Shaping a minibinder against a DUF4232 domain

The surface we are looking at is a patch of short strands and the loops around them, on a DUF4232 domain-containing protein from Actinoplanes. The binder that covers it is a largely helical minibinder of 89 residues. Every structure and every effect on binding you will meet here is computed, and none is measured.

Here is the target: MMRDVRRTMLLVTGTTGLLLAAAGCAGTASAPAASGGSGAAAATGSSTAAASPGPSSRTGNPGGSDDGGPGGESPRCHTGDLKITDRTAEGGGAAGHHSEYLLFENITGHACSLKGYPGVSFVTGDSGEQVGSAFTRTPADAPLIMLTPGDRVHATILIANPDNAGAADCKPVQTRGYRVYPPDETASAFVSHPGTACSAQGQAVGQVRPISPKQTD

And here is the starting binder: GPEPRYGPYPNGRYNERERSVTELVNRLRLSDPRMQDFLQNASDDEALRYAEENFPDVDPDLFLDLVEAFRRGDSDAYFDALERIAAAQ

Predicted structure:
Amino acid sequence: MMRDVRRTMLLVTGTTGLLLAAAGCAGTASAPAASGGSGAAAATGSSTAAASPGPSSRTGNPGGSDDGGPGGESPRCHTGDLKITDRTAEGGGAAGHHSEYLLFENITGHACSLKGYPGVSFVTGDSGEQVGSAFTRTPADAPLIMLTPGDRVHATILIANPDNAGAADCKPVQTRGYRVYPPDETASAFVSHPGTACSAQGQAVGQVRPISPKQTD
Amino acid sequence: GPEPRYGPYPNGRYNERERSVTELVNRLRLSDPRMQDFLQNASDDEALRYAEENFPDVDPDLFLDLVEAFRRGDSDAYFDALERIAAAQ
């Protein structure tokens, strides 16, 4: 019941024998080459603001329980808990790139959390194919974020203009928007944003930053 | 003021525990950036004082558990601490 809060007032007069750490080569940390967001493969999206709790392909599905932690429940916001939209960032983008905000709104009646990067790719439609590579992550700290009902936060994506490469190197394709996976989710949402993206293998198409804790109107 | 939003999911999916945790998150303003900055940077003494002033009937160690879970980004531990605080009120 009562954790020993009073122990924080303990006298700190503990001297202890020190063990000399033997120089152990802790071998074998494998380098994880984490590319792309979780579930960047395969999954299909739904139309914009499609509030359908569909068993249909693109609606967020809390049933993807691999990431749900023990017992299949997680306090994480699942794809279907979120309304995902975009907003063009103010027009002073970097040379050869422009910024968009992906907006994540908690549309449920309960608090949930977000931490990390969304998975993002261009697609030819709600049920369409991915165009080009998934967006790459920019290195950044990703704090734990709490969303109460109605809270809205954003992740910034930086999109390479397809004109940066020649047509043979780009192989430009019309796209209809983004397939977006919230952090650690295997179900995606479709965000309508007609445009053009490079389809060529290995062509960088965009970067994604972690979800920001700043509330977004 | 913020109104609860109905999601695309059927009403009634929330259990009493989720409701109590959501109410606590709102009351403590845990989604407010200023409160998040406090959780990140407060000393143990400041956190204990906050706990004693804002929920004196709750074991202040539960609030320290919340703060520590927040700092390490452990969502499961964070919600566990919230549930314990909510249950103790």

A script chooses the replacements, and each candidate is compared with its parent, the best design so far. The starting binder cannot be placed reliably on the target, so we begin with no contacts we can trust.

We start with F79L, which trades an aromatic ring in the binder's fifth helix for a smaller, branched side chain. Phe79 has no known partner. For binding to the target, F79L is predicted to be harmful. The placement remains uncertain, so contacts cannot tell us why, and we keep the parent.

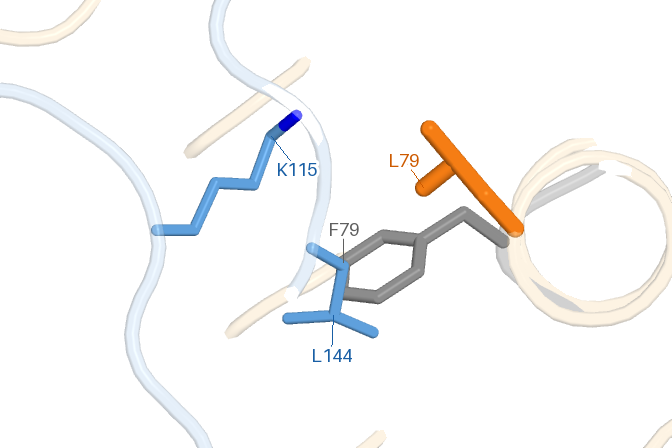
F79L near target Lys115 and Leu144, with the old binder laid onto the new pose, the old side chain in gray, the new one in orange and target residues in blue. Throughout, dashed lines are the polar contacts of just the one model drawn; the description keeps to bonds found in a majority of the models.

T22S removes a methyl group from the binder's first helix, where Thr22 is likewise without an assigned contact. Owing to T22S, the modelled complex weakens. The hydroxyl survives, so the methyl may be useful, but no dependable pose confirms that.

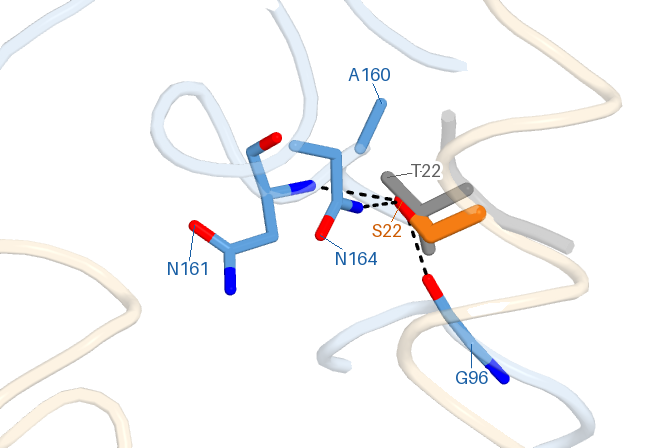
T22S near target Gly96, Ala160, Asn161 and Asn164, with the old binder laid onto the new pose.

P8V changes a proline, also of unknown contacts, in the binder's opening loop. With P8V, the predicted affinity falls. Valine lacks the ring that restrains the backbone, so the loop may loosen, though with the binder still unplaced this is a guess.

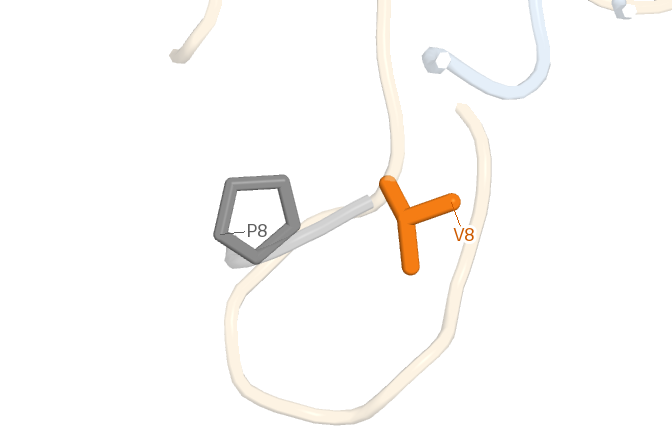
P8V, with no target residue close enough to draw.

The next candidate, P8S/D61L/D76A/L82F, changes that same proline, removes acids from the binder's fourth and fifth helices, and enlarges a leucine in the fifth. None has an established partner. Taken as a set, these replacements appear to disfavor binding in the prediction. No clear interface forms, and we cannot divide the blame.

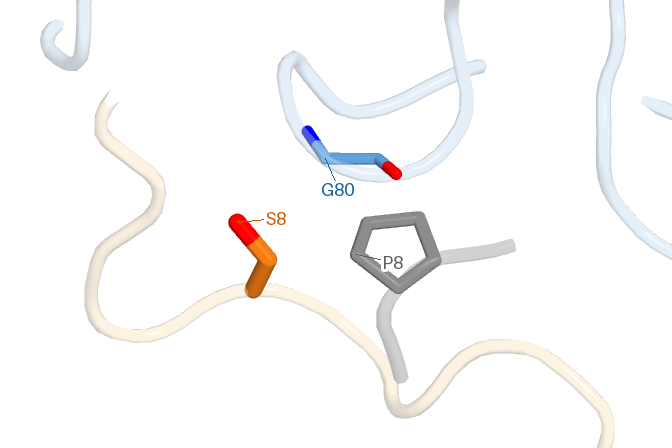
P8S near target Gly80, with the old binder laid onto the new pose.

L82E returns to that leucine and makes it acidic. According to the prediction, L82E makes the binder worse at holding the target. We still have no contacts to read, although a charge in place of a hydrophobic side chain could disturb the binder's own packing.

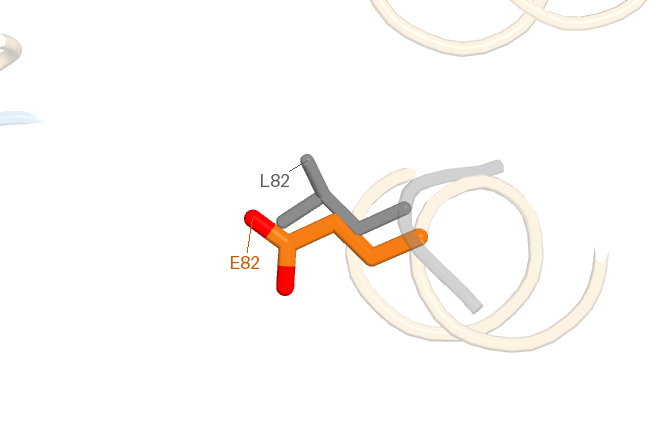
L82E, with no target residue within drawing range.

R5L/N26D/P33D/D59E alters two binder loops and the first and second helices, again where no contacts are known. For binding to the target, the combination is computed to be harmful. It makes the binder more negative, but without a settled pose we cannot say whether charge is the cause.

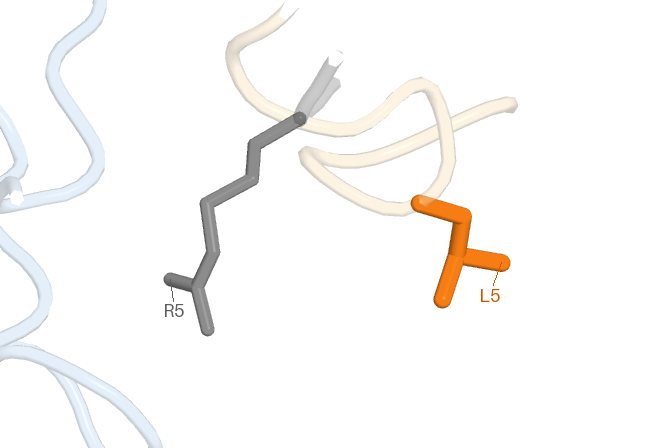
R5L, with no target residue near enough to show.

S75G strips the side chain from a serine in the binder's fifth helix, which has no defined partner. Owing to S75G, the predicted complex weakens, and its arrangement stays in doubt. Glycine tends to destabilize helices and offers no side chain to a target, and either could matter.

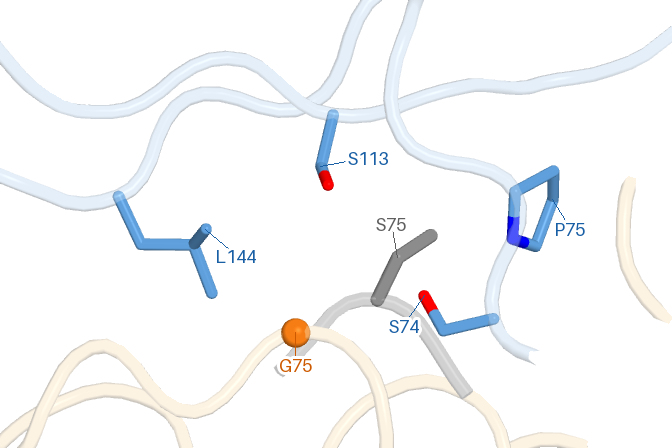
S75G with target Ser74, Pro75, Ser113 and Leu144.

E18G/T22R/D61Q/F79P touches the binder's first, fourth and fifth helices, with no parent contacts to guide us. With these replacements, the expected affinity falls. Once more no reliable pose emerges. Glycine and proline both tend to unsettle helices, but neither is tested alone at these positions.

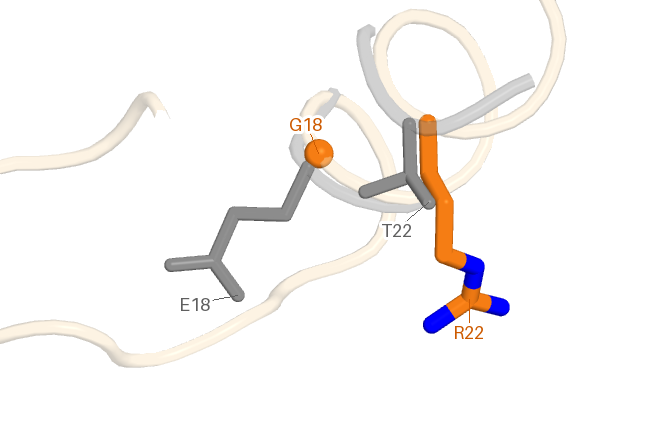
T22R and E18G, with no target residue close enough to draw.

F79V revisits the binder's Phe79, its partners still unknown, with a side chain smaller than leucine. Taken on its own, F79V appears to disfavor binding in the model, and the binder stays unplaced. Since leucine also loses here, the ring's size or flat shape may be useful.

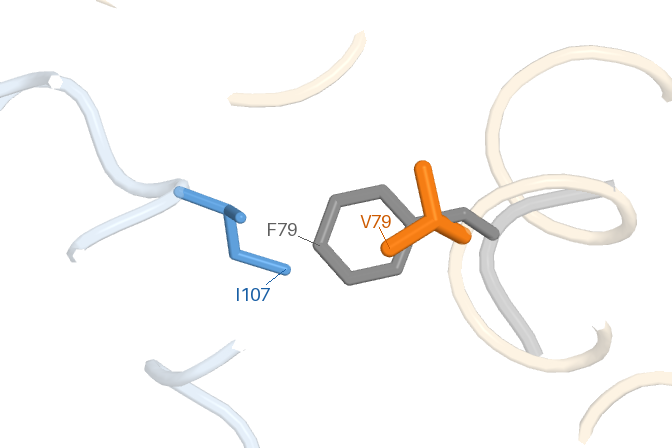
F79V near target Ile107, with the old binder laid onto the new pose.

D61N swaps an acid for its neutral amide in the binder's fourth helix, at a position with no assigned contact. According to the prediction, D61N leaves the binder worse at holding the target. There is no trustworthy interface to explain this, and the starting design remains the parent.

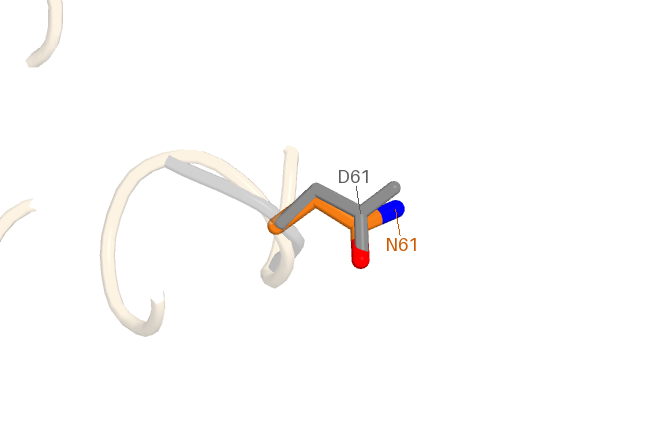
D61N, with no target residue within drawing range.

S75E gives the binder's Ser75, still without a known partner, a longer and acidic side chain. For binding to the target, S75E is predicted to be beneficial, and now a credible pose appears. Glu75 hydrogen-bonds to the target's Ser113 and rests against both that serine and Leu144. Its reach probably supplies an anchor that neither serine nor glycine can, despite a like charge nearby on the target's Asp184. This candidate becomes the parent.

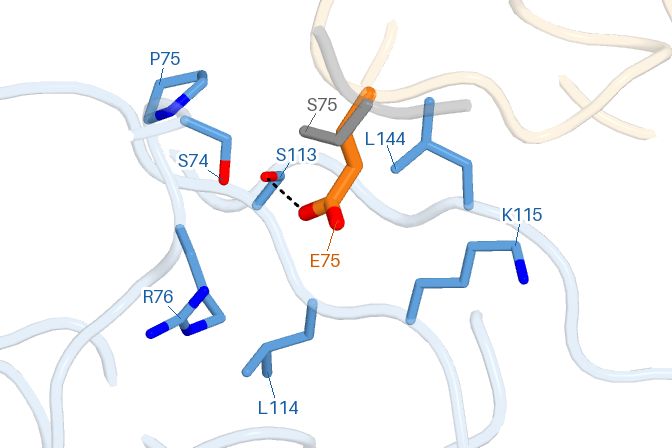
S75E with target Pro75, Arg76, Ser113, Lys115 and Leu144 among its neighbors.

Now consider Y6F/D45H/L64I/F79L. In the parent, Tyr6 in the opening loop and Asp45 in the third helix make no lasting contact with the target. The binder's Leu64 lies against target Arg6, and its Phe79 against target Pro75. Owing to these replacements, the modelled complex weakens greatly, and the pose becomes unreliable again. Losing a ring that stacks well on proline is a plausible cause, consistent with F79L alone, but the other changes may contribute. We keep the parent.

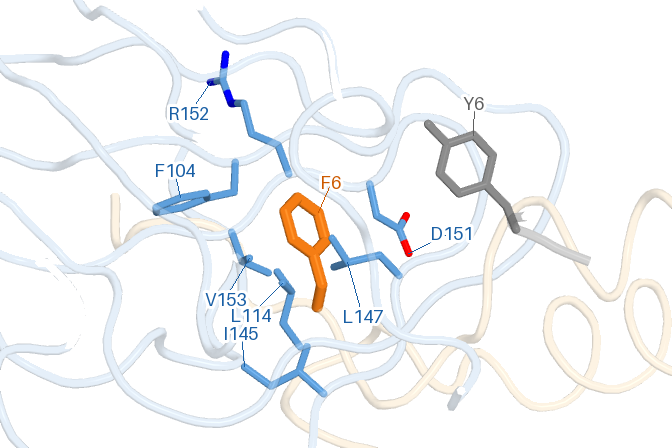
Y6F laid onto the parent's pose, with target Phe104, Leu114, Ile145 and Leu147 among the residues drawn.

E23Q neutralizes a glutamate in the binder's first helix that has no persistent contact with the target. With E23Q, the predicted affinity stays about where it was. The pose shifts, but Gln23 finds no partner either, which probably explains why the charge matters so little. The replacement is not carried forward.

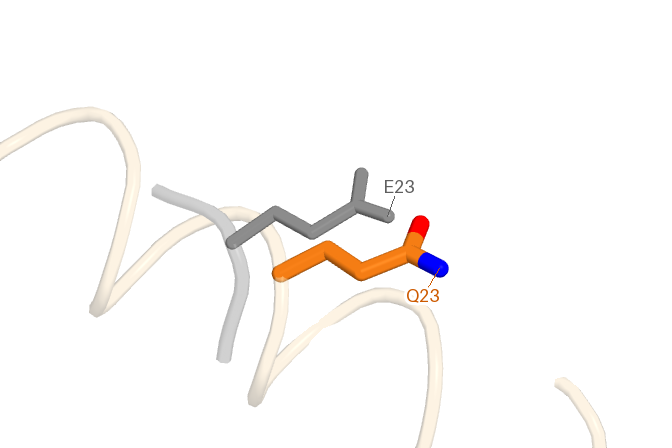
E23Q, with no target residue near enough to show.

V25A shrinks a side chain in the same helix. The binder's Val25 presses against the target's Ala111, Met146 and Thr148. Taken on its own, V25A appears to favor binding strongly in the prediction. Of those partners, Ala25 keeps only Met146, but look at what happens around it. The binder resettles, its Leu30 reaches Met146, and its Phe79 gains the target's Ala111 and Ser113. The branched valine may have been propping the surfaces apart, and alanine, which also suits a helix, would let them close. This is our new parent.

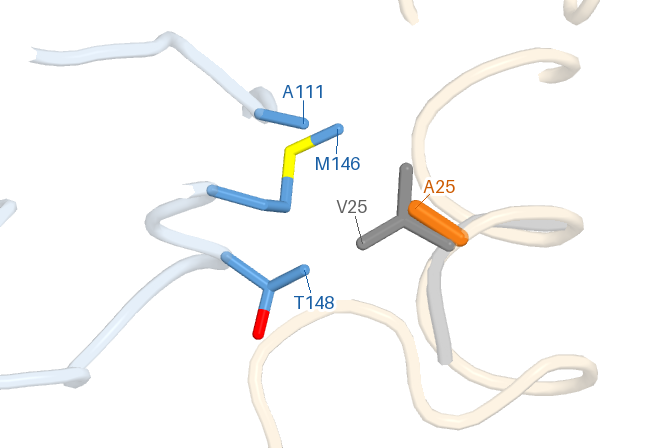
V25A with target Ala111, Met146 and Thr148, the old binder laid onto the new pose.

Next door is N26M. The binder's Asn26 touches the target's Thr148 and forms a hydrogen bond with it. According to the prediction, N26M makes the binder better at holding the target. The pose adjusts, and Met26 lies against Thr148 without that bond. Threonine has a methyl as well as a hydroxyl, so a flexible nonpolar side chain may suit it better than an amide that must shed water to bind. We carry Met26 forward.

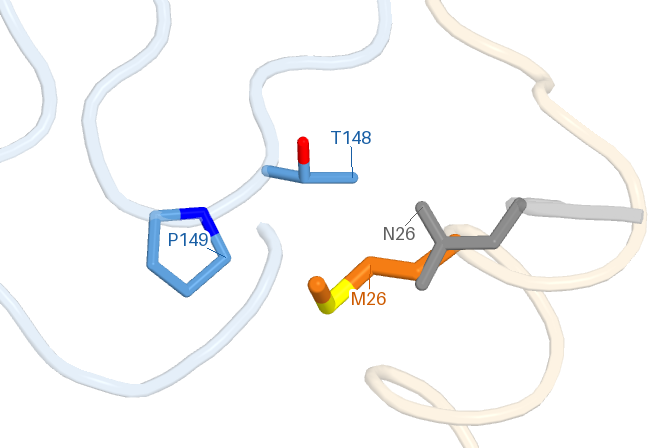
N26M with target Thr148 and Pro149.

In E18Q/D37E/A51Y/N54R, only Glu18, in the binder's first helix, starts with a steady contact, against the target's His110. Asp37 is in the second helix, and Ala51 and Asn54 are in the third. For binding to the target, this set is computed to be beneficial. The pose moves again, Gln18 stays against His110, and the other three remain off the interface. The contacts do not explain the gain, and no single replacement can take the credit. The whole set passes into the parent.

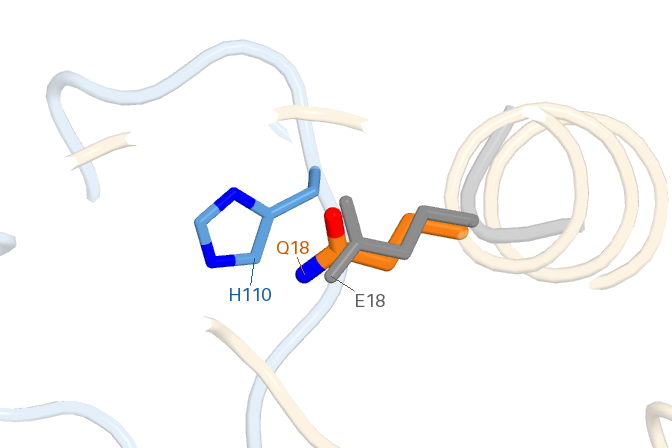
E18Q beside target His110, with the old binder laid onto the new pose.

E75D keeps the charge but shortens the side chain by one methylene. The binder's Glu75 now lies against the target's Arg76, Ser113 and Leu144, and hydrogen-bonds to Ser113. Owing to E75D, the predicted complex weakens greatly. The binder takes a different pose, with Asp75 against the target's Phe190 and in a salt bridge with Arg176. Aspartate is probably too short to hold the original arrangement, and the new salt bridge does not make up for it. Glutamate stays.

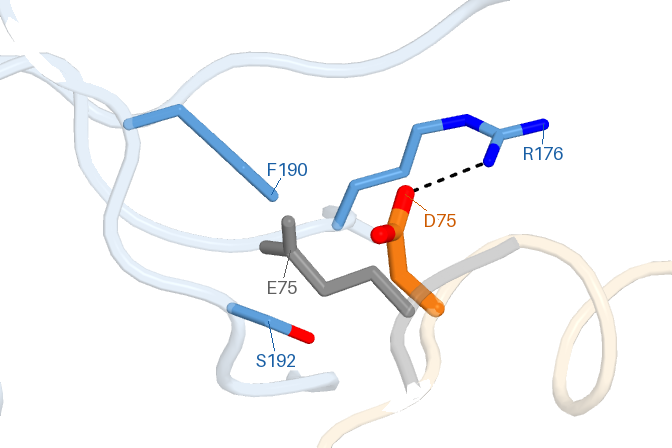
E75D with target Arg176, Phe190 and Ser192, the old binder laid onto the new pose.

The best design overall therefore carries E18Q/V25A/N26M/D37E/A51Y/N54R/S75E. It is predicted to bind far better than the start, with a confidently modelled interface.

Here is its sequence: GPEPRYGPYPNGRYNERQRSVTELAMRLRLSDPRMQEFLQNASDDEALRYYEERFPDVDPDLFLDLVEAFRRGDEDAYFDALERIAAAQ

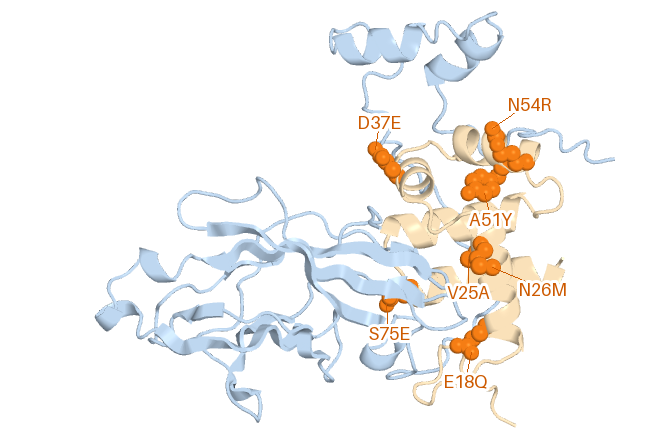
The final complex, with the target in pale blue, the binder in pale orange and the side chains that differ from the start as orange spheres.

So what does this target want? The predictions favor a nonpolar center around its Met146 and Leu144. The binder's Ala25, Leu30, Ser31, Tyr78 and Phe79 gather on Met146, while Phe70 and Tyr78 cover Leu144. Phe79 also spans the target's Pro75 and the stretch from Ala111 to Ser113. Among the residues tried, the preference is for that aromatic ring at binder position 79, a small side chain at 25, and methionine at 26 against target Thr148.

Around that center, the model places polar anchors. The best supported is a glutamate at binder position 75, long enough to reach target Ser113. The binder's Tyr14, Thr22 and Gln36 hydrogen-bond to the target backbone at Gly109, Ala111 and Met146 respectively, and its Ser31 bonds to Thr148 and Asp151. At the rim, binder Gln18 meets His110, and binder Pro33 meets Lys214 and Gln215. Most of these positions are never varied alone, so their roles are less certain.

The predictions argue against a shorter side chain at binder position 75, a smaller aliphatic one at 79, the bulk of valine at 25, and serine in place of Thr22. Above all, they favor side chains whose length and shape let the neighboring residues settle onto the target, even at the price of a direct contact or a hydrogen bond.